Interviewer: The target is the zinc finger Ogr/Delta-type domain-containing protein from Leptolyngbya sp. 'hensonii'.

Target sequence: MCPYCGAVAIVDDGNKVYQTTAHGPMWICANYPDCDAYVGAHPDGKPLGTLANAELRRLRQQVHKAFNPIWKDGALSRGEAYGWLAAAMGLNRQTAHIGQFDVEQCKQALEICQEKNANP

Starting minibinder sequence: MSEEEREAAEREEFLKEMEALMKKLREKRRKARASGDGDGIDEVDEQLFMLFSLHNLSQLQDFVQLIQ

Computed backbone of the complex, before any changes:
């Protein structure tokens, strides 16, 4: 069920988004492109994250861009960095995955990560 | 070369490079699964998640730098 327009999400070969079948599979809102929600999928059809429109996809990209240097260039492992981020956001470790964040969580995470990068 | 031709060439390059990277990441996932590396699987799955959010060559180039 698409969280934006209430239509079903369907598994697609990616042609609707990329105009080629080489970049699928994906879960896509049945109302695409009027509703632009989608998420990539594993070859067996299992989704890689939750359905997201362009705004949420952009925010999740920004969060990853700010978050990854904290463990790639810092003293923390990836697991430790996620533990730190979860604590800063008031989430438990199991729910602190960026592919599961909504718009408000992304904004919170982005601010936290940007402050960390400015004061390492 | 016209602006339209340049944009078409960049889109073609983006789609080709995205496909190559997707296959590379899926292979990396298979190897991590075979070795029981759960954290490696999770990291690759996030990389695949990010890849499917990209729409142009500039974003793809930034993404490649991010995951190195």

Designer: Every structure and effect here comes from comparing computed models of the complex, and nothing is measured.

Interviewer: Should the binder variant S53->T be considered a downgrade from the starting sequence?

Designer: Yes, a large predicted downgrade. S53, in the binder's second helix, rests against target Q61 and hydrogen-bonds to it through the backbone. Threonine adds only a methyl group, yet no reliable complex emerges. The contacts don't explain why.

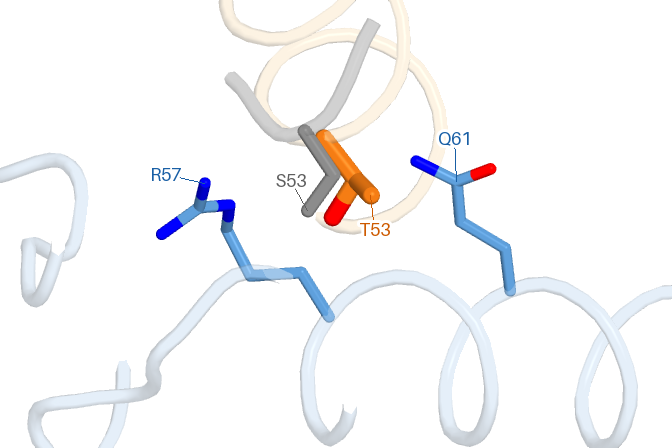
S53->T overlaid on the parent pose near target R57 and Q61, with the old side chain gray, the new one orange and target residues blue. The close-ups each come from a single predicted structure, whose polar contacts are dashed; only those that persist from model to model count as bonds in the text.

Interviewer: How does M50->R compare with the parent sequence?

Designer: It probably underperforms by far. M50, also in the second helix, lies against target H64, and with arginine the placement becomes uncertain. A charge may be unwelcome at this hydrophobic contact.

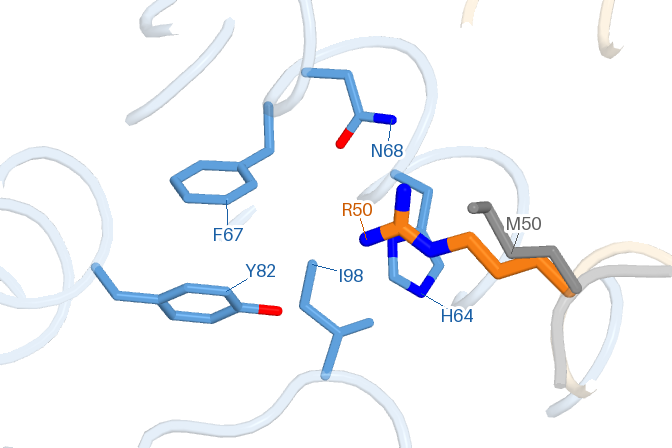
M50->R overlaid on the parent pose near target H64, Y82 and I98.

Interviewer: What is the binding consequence of I67->E?

Designer: Reduced binding is predicted. The backbone of I67, in the third helix, hydrogen-bonds to target K72. Glutamate could in principle pair with that lysine, but the model settles on no clear arrangement.

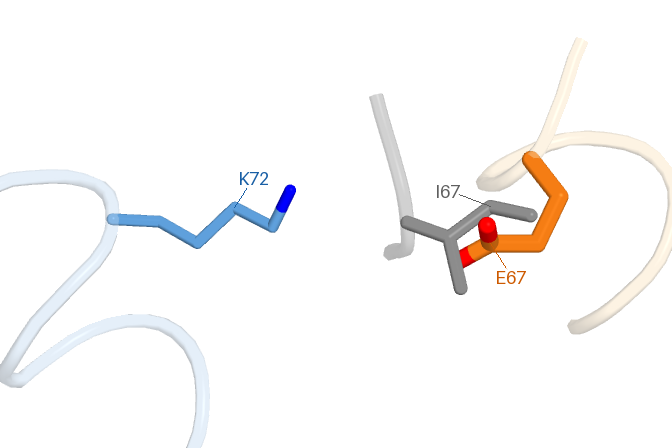
I67->E overlaid on the parent pose beside target K72.

Interviewer: Is S53->A affinity-enhancing, affinity-reducing or neutral?

Designer: Strongly affinity-reducing, as modelled, with no dependable pose. Serine's hydrogen bond to target Q61 uses the backbone, which alanine shares, so the cause is unclear.

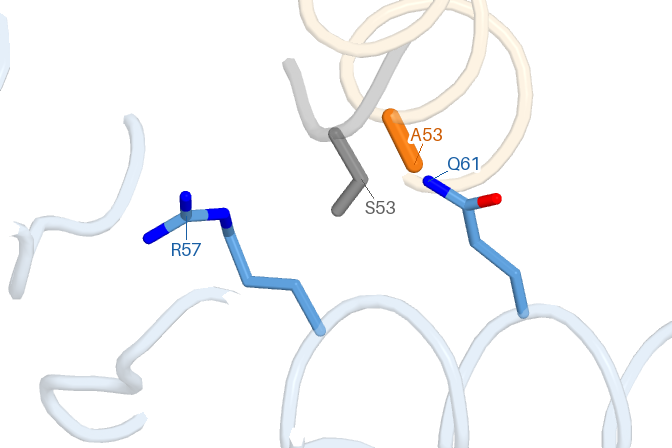
S53->A overlaid on the parent pose near target R57 and Q61.

Interviewer: With E43->P and L66->Y, does the binder hold on any differently?

Designer: Yes, it is expected to lose hold. E43 leans on target W71 and R78, and L66 on target H64, K65 and N68. The variant has no convincing placement. Proline may disrupt the second helix, though tyrosine's bulk could also contribute.

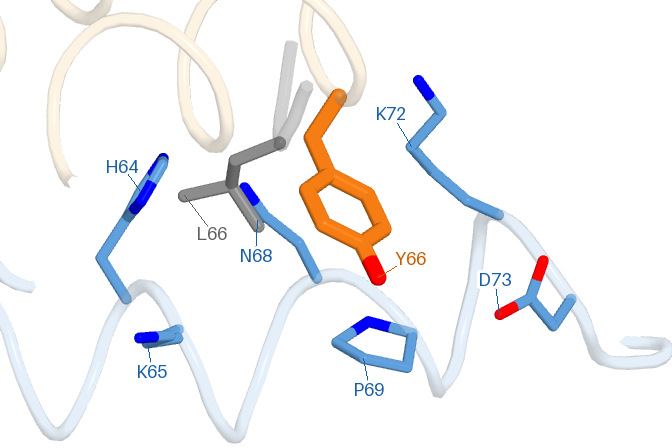
L66->Y near target H64, K65 and N68.

Interviewer: Is Q59->E a downgrade?

Designer: No, a predicted upgrade, and it becomes the parent sequence. Q59, in the third helix, only grazes target Q61. Glutamate packs against and hydrogen-bonds to that residue and forms a salt bridge with target R58. The new charge pair plausibly outweighs losses elsewhere, including binder D39's bridge to target R78.

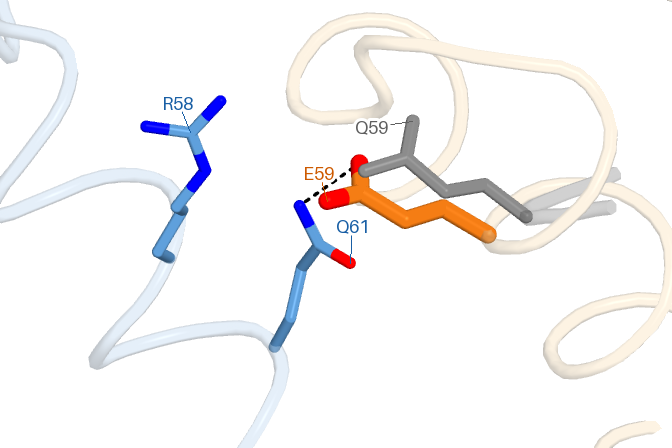
Q59->E with target R58 and Q61.

Interviewer: How do you evaluate D42->Y with L48->K?

Designer: It probably falls far below the parent sequence, and its pose is unresolved. Tyrosine removes an acid near target R78, while lysine puts a charge where binder L48 meets the target's own L48. Either could be responsible.

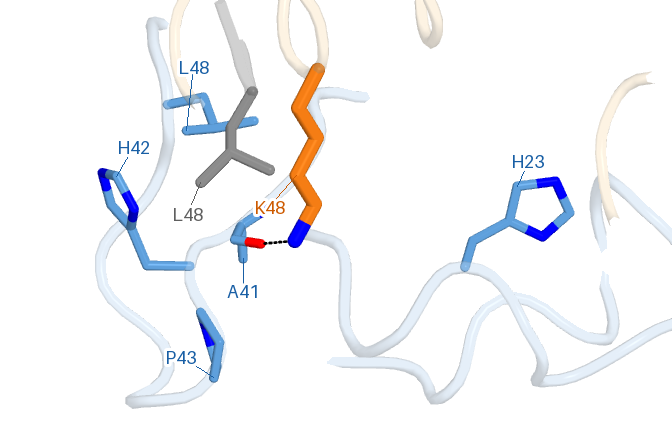
L48->K near target H23, H42 and L48.

Interviewer: What does E46->N do to binding?

Designer: Predicted binding drops sharply. E46, in the second helix, forms a salt bridge with target R78, hydrogen-bonds to target Y82, and packs against that ring and target H64. Shorter, neutral asparagine scarcely reaches them, suggesting that charge, length or both matter. Binder D39 regains its bridge to target R78 without rescuing the variant.

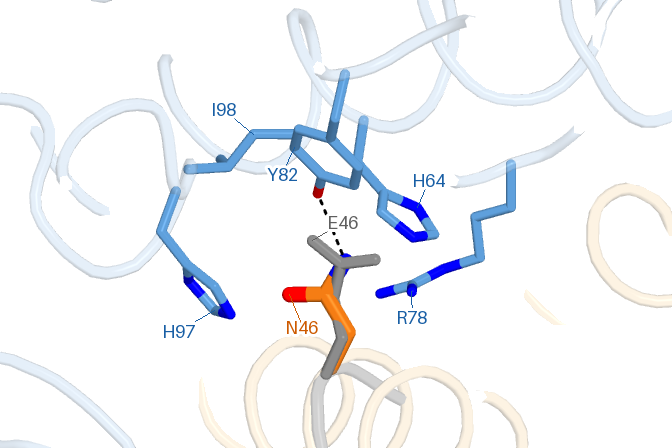
E46->N among target H64, R78 and Y82.

Interviewer: How would you classify M18->R, R26->H and D45->T together?

Designer: As strongly affinity-reducing in the prediction. In the first helix, M18 covers target Y18 and H23, while R26 reaches target P43 and the backbone of target A41. D45 makes little contact. No trustworthy pose remains, and the blame can't be divided.

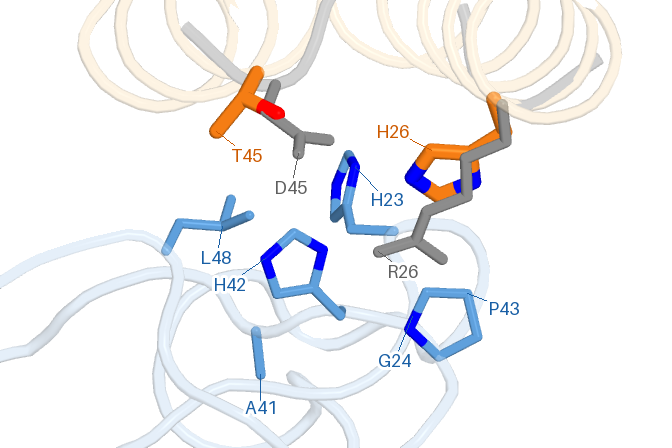
R26->H and D45->T near target A41, H42, P43 and L48.

Interviewer: If we swap in M50->I, does the hold change?

Designer: Yes, it is modelled to hold better, and the mutation is carried forward. Methionine in this parent touches target R60, Q61 and H64, whereas isoleucine keeps only H64. The contacts don't account for the gain, though a hydrophobic side chain is retained.

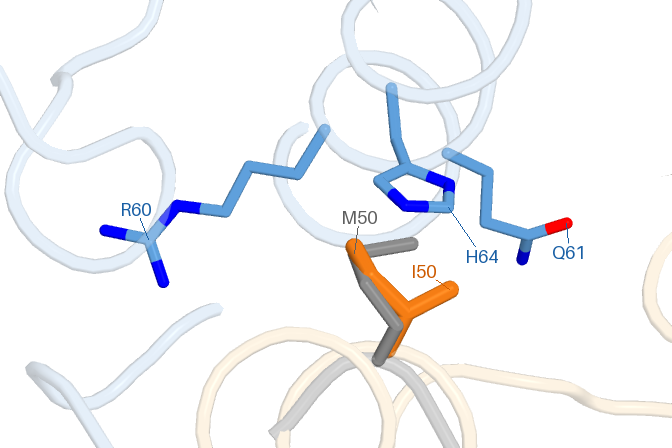
M50->I beside target R60, Q61 and H64.

Interviewer: Should E19->R count as a downgrade?

Designer: No, essentially a lateral move in the prediction, so the parent sequence stays. Both side chains rest on target A22 from the first helix, and arginine also touches target H23. Charge seems to matter little here.

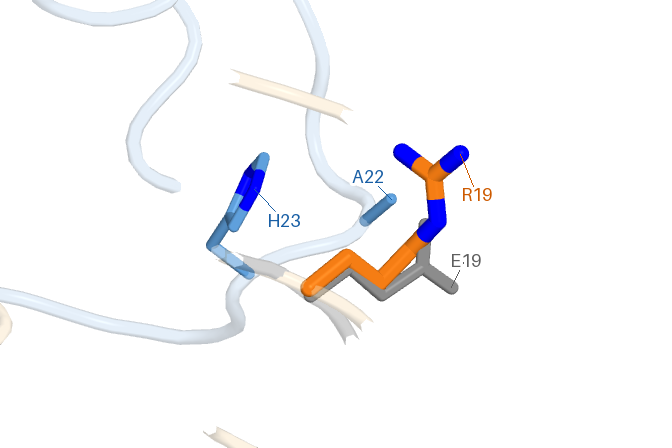
E19->R beside target A22 and H23.

Interviewer: How does D42->E with L66->T compare?

Designer: It probably outperforms the parent sequence, and both mutations are kept. D42 hardly reaches target R78 in this parent, but the longer glutamate forms a salt bridge. Threonine retains leucine's contact with target N68 while releasing target H64 and K65. The bridge is an appealing explanation, but neither mutation is tested alone.

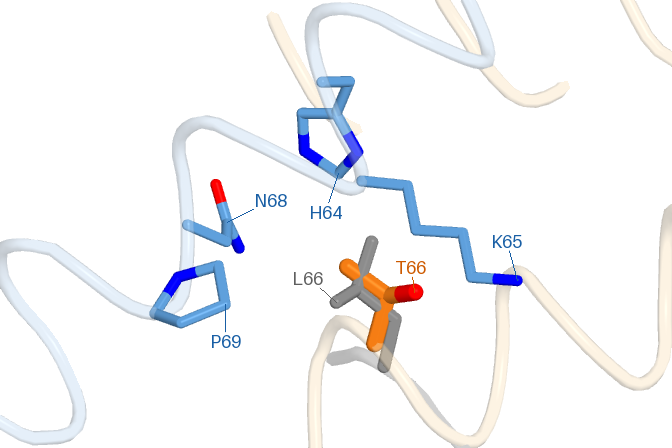
L66->T near target H64, K65 and N68.

Interviewer: What follows for binding from T66->M?

Designer: Greatly reduced binding is expected. Methionine leaves target N68 for target H64 and K65. Leucine and threonine both touch that asparagine, so losing it may be the problem.

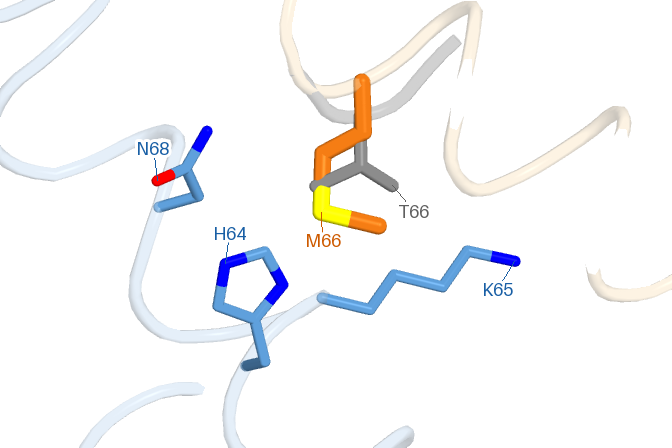
T66->M with target H64, K65 and N68.

Interviewer: Which class does L15->I with D45->S fall into?

Designer: Affinity-reducing, by a wide computed margin. Isoleucine preserves leucine's contacts with target Y18 and H23, and position 45 stays peripheral. However, binder R11 loses target Q19, and binder R26 trades target A41 and P43 for the backbone of target H23. The first helix may shift, through either mutation.

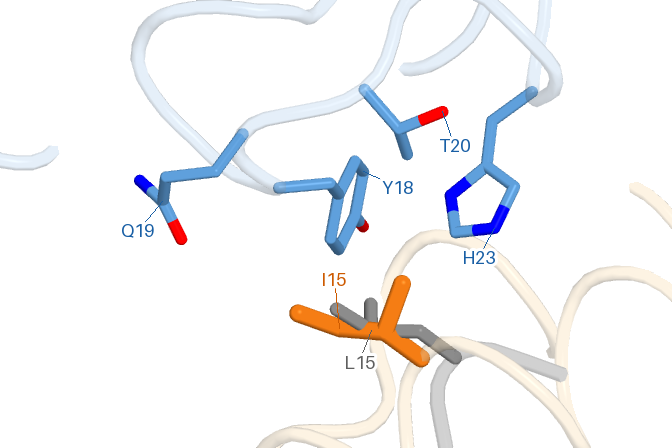
L15->I near target Y18, Q19 and H23.

Interviewer: Does the binder hold differently with R29->F and F49->D?

Designer: Yes, the predicted hold is far weaker, with no well-defined complex. R29 only brushes target H42, but F49, in the second helix, nestles among target V39, L48, G49, R60, I98 and G99. Burying an acid in that largely nonpolar pocket could be costly, although the pairing leaves this unproven.

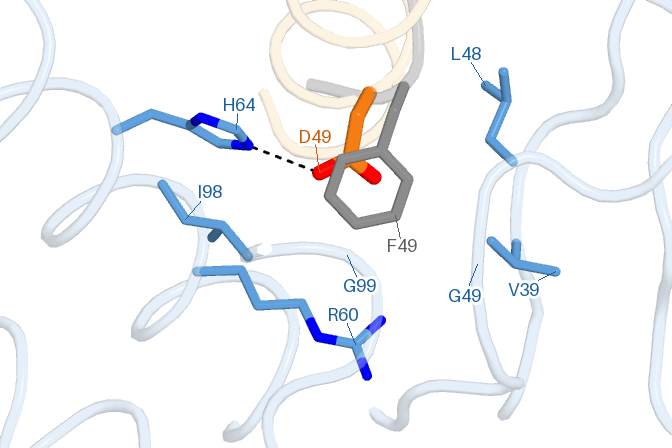
F49->D among target V39, L48, R60 and I98.

Interviewer: Is the combination of D39->E, F49->S and S53->T a downgrade?

Designer: No, a predicted upgrade, and all three enter the parent sequence. D39 has no stable partner, whereas glutamate forms a salt bridge with target R78. Serine gives up most of phenylalanine's pocket, keeping target L48. Threonine keeps serine's contacts with target R57 and Q61 and adds packing and hydrogen bonding to the latter. S53->T alone fares badly in the starting sequence, so its effect apparently depends on context. No single mutation can take the credit.

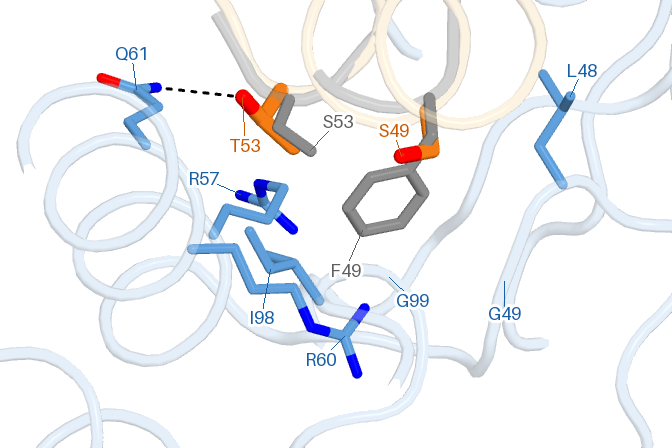
F49->S and S53->T near target L48, R57 and Q61.

Interviewer: How do you rate M18->S, M22->L and E46->D together?

Designer: The variant probably underperforms the parent sequence. Serine replaces methionine's packing on target Y18 and H23 with a hydrogen bond to the histidine, which leucine at 22 still touches. Aspartate keeps target R78 and Y82 but loses target H64. Binder L15 also slips off target H23, so thinner packing may be the cost.

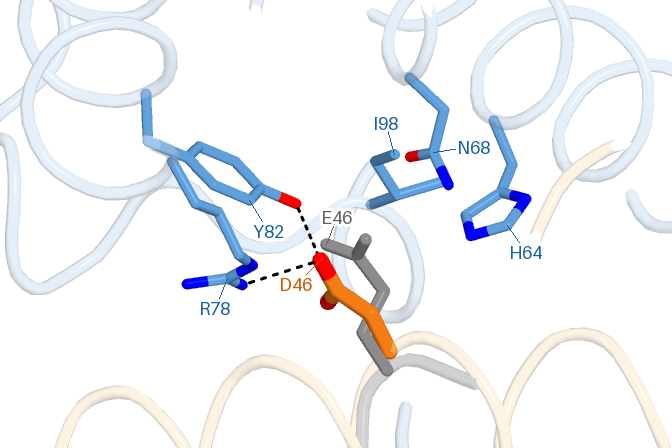
E46->D among target H64, R78 and Y82.

Interviewer: What is the binding consequence of F14->Y, E19->Q and Q68->E?

Designer: Much weaker predicted binding. Tyrosine largely loses phenylalanine's contact with target Y18, and glutamine keeps target A22 but drops the backbone hydrogen bond to target H23. The terminal residue goes from grazing target K72 to having no steady partner. Binder L15 also loses target Y18 and H23, suggesting a dislodged first helix.

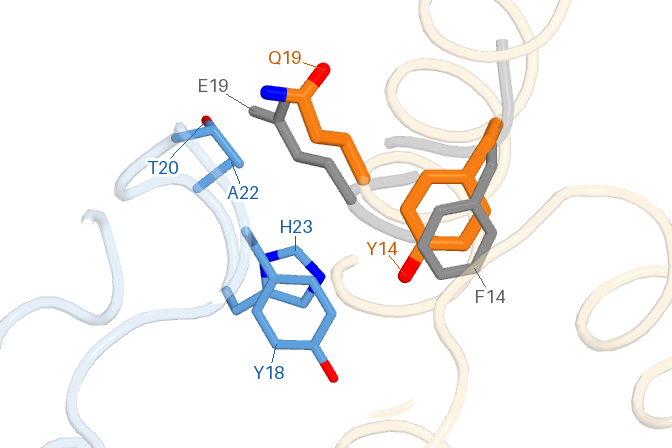
E19->Q and F14->Y near target Y18, A22 and H23.

Interviewer: Which design is best overall?

Designer: The one carrying D39->E, D42->E, F49->S, M50->I, S53->T, Q59->E and L66->T. It is predicted to bind far better than the start, with a confidently modelled interface.

Final sequence: MSEEEREAAEREEFLKEMEALMKKLREKRRKARASGDGEGIEEVDEQLSILFTLHNLSELQDFVQTIQ

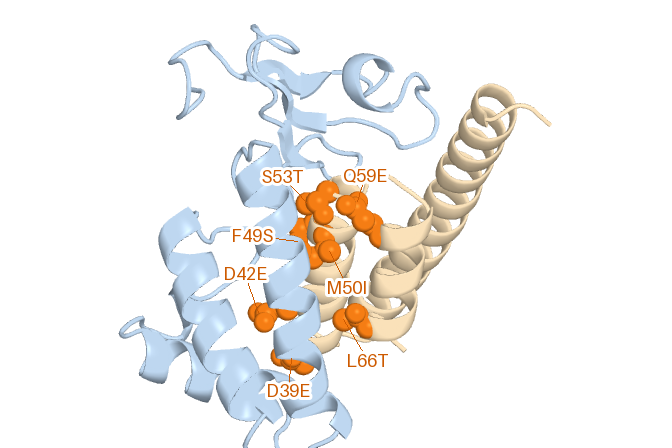
The final complex, with the target pale blue, the binder pale orange and side chains that differ from the start as orange spheres.

Interviewer: What does this target want from a binder?

Designer: The predictions favor acids that can reach its basic residues. Binder glutamates at 39, 42 and 46 converge on target R78, with E42 also reaching target R93, while E59 and D62 pair with target R58 and K65. Single mutations support E46 and E59 most directly.

They also favor hydrophobic cover for target Y18 and H23, supplied by binder F14, L15, M18, M22 and F52. Binder L48 meets target L48, and isoleucine at 50 suits target H64. Threonines at 53 and 66 fit against target Q61 and N68 in the final context, and position 49 can be small.

They disfavor asparagine at 46, arginine at 50, alanine at 53, methionine at 66 and glutamate at 67. Less certainly, because these come in combinations, avoid proline in the second helix, charges at 48 or 49, and changes that loosen the first helix from target Y18 and H23.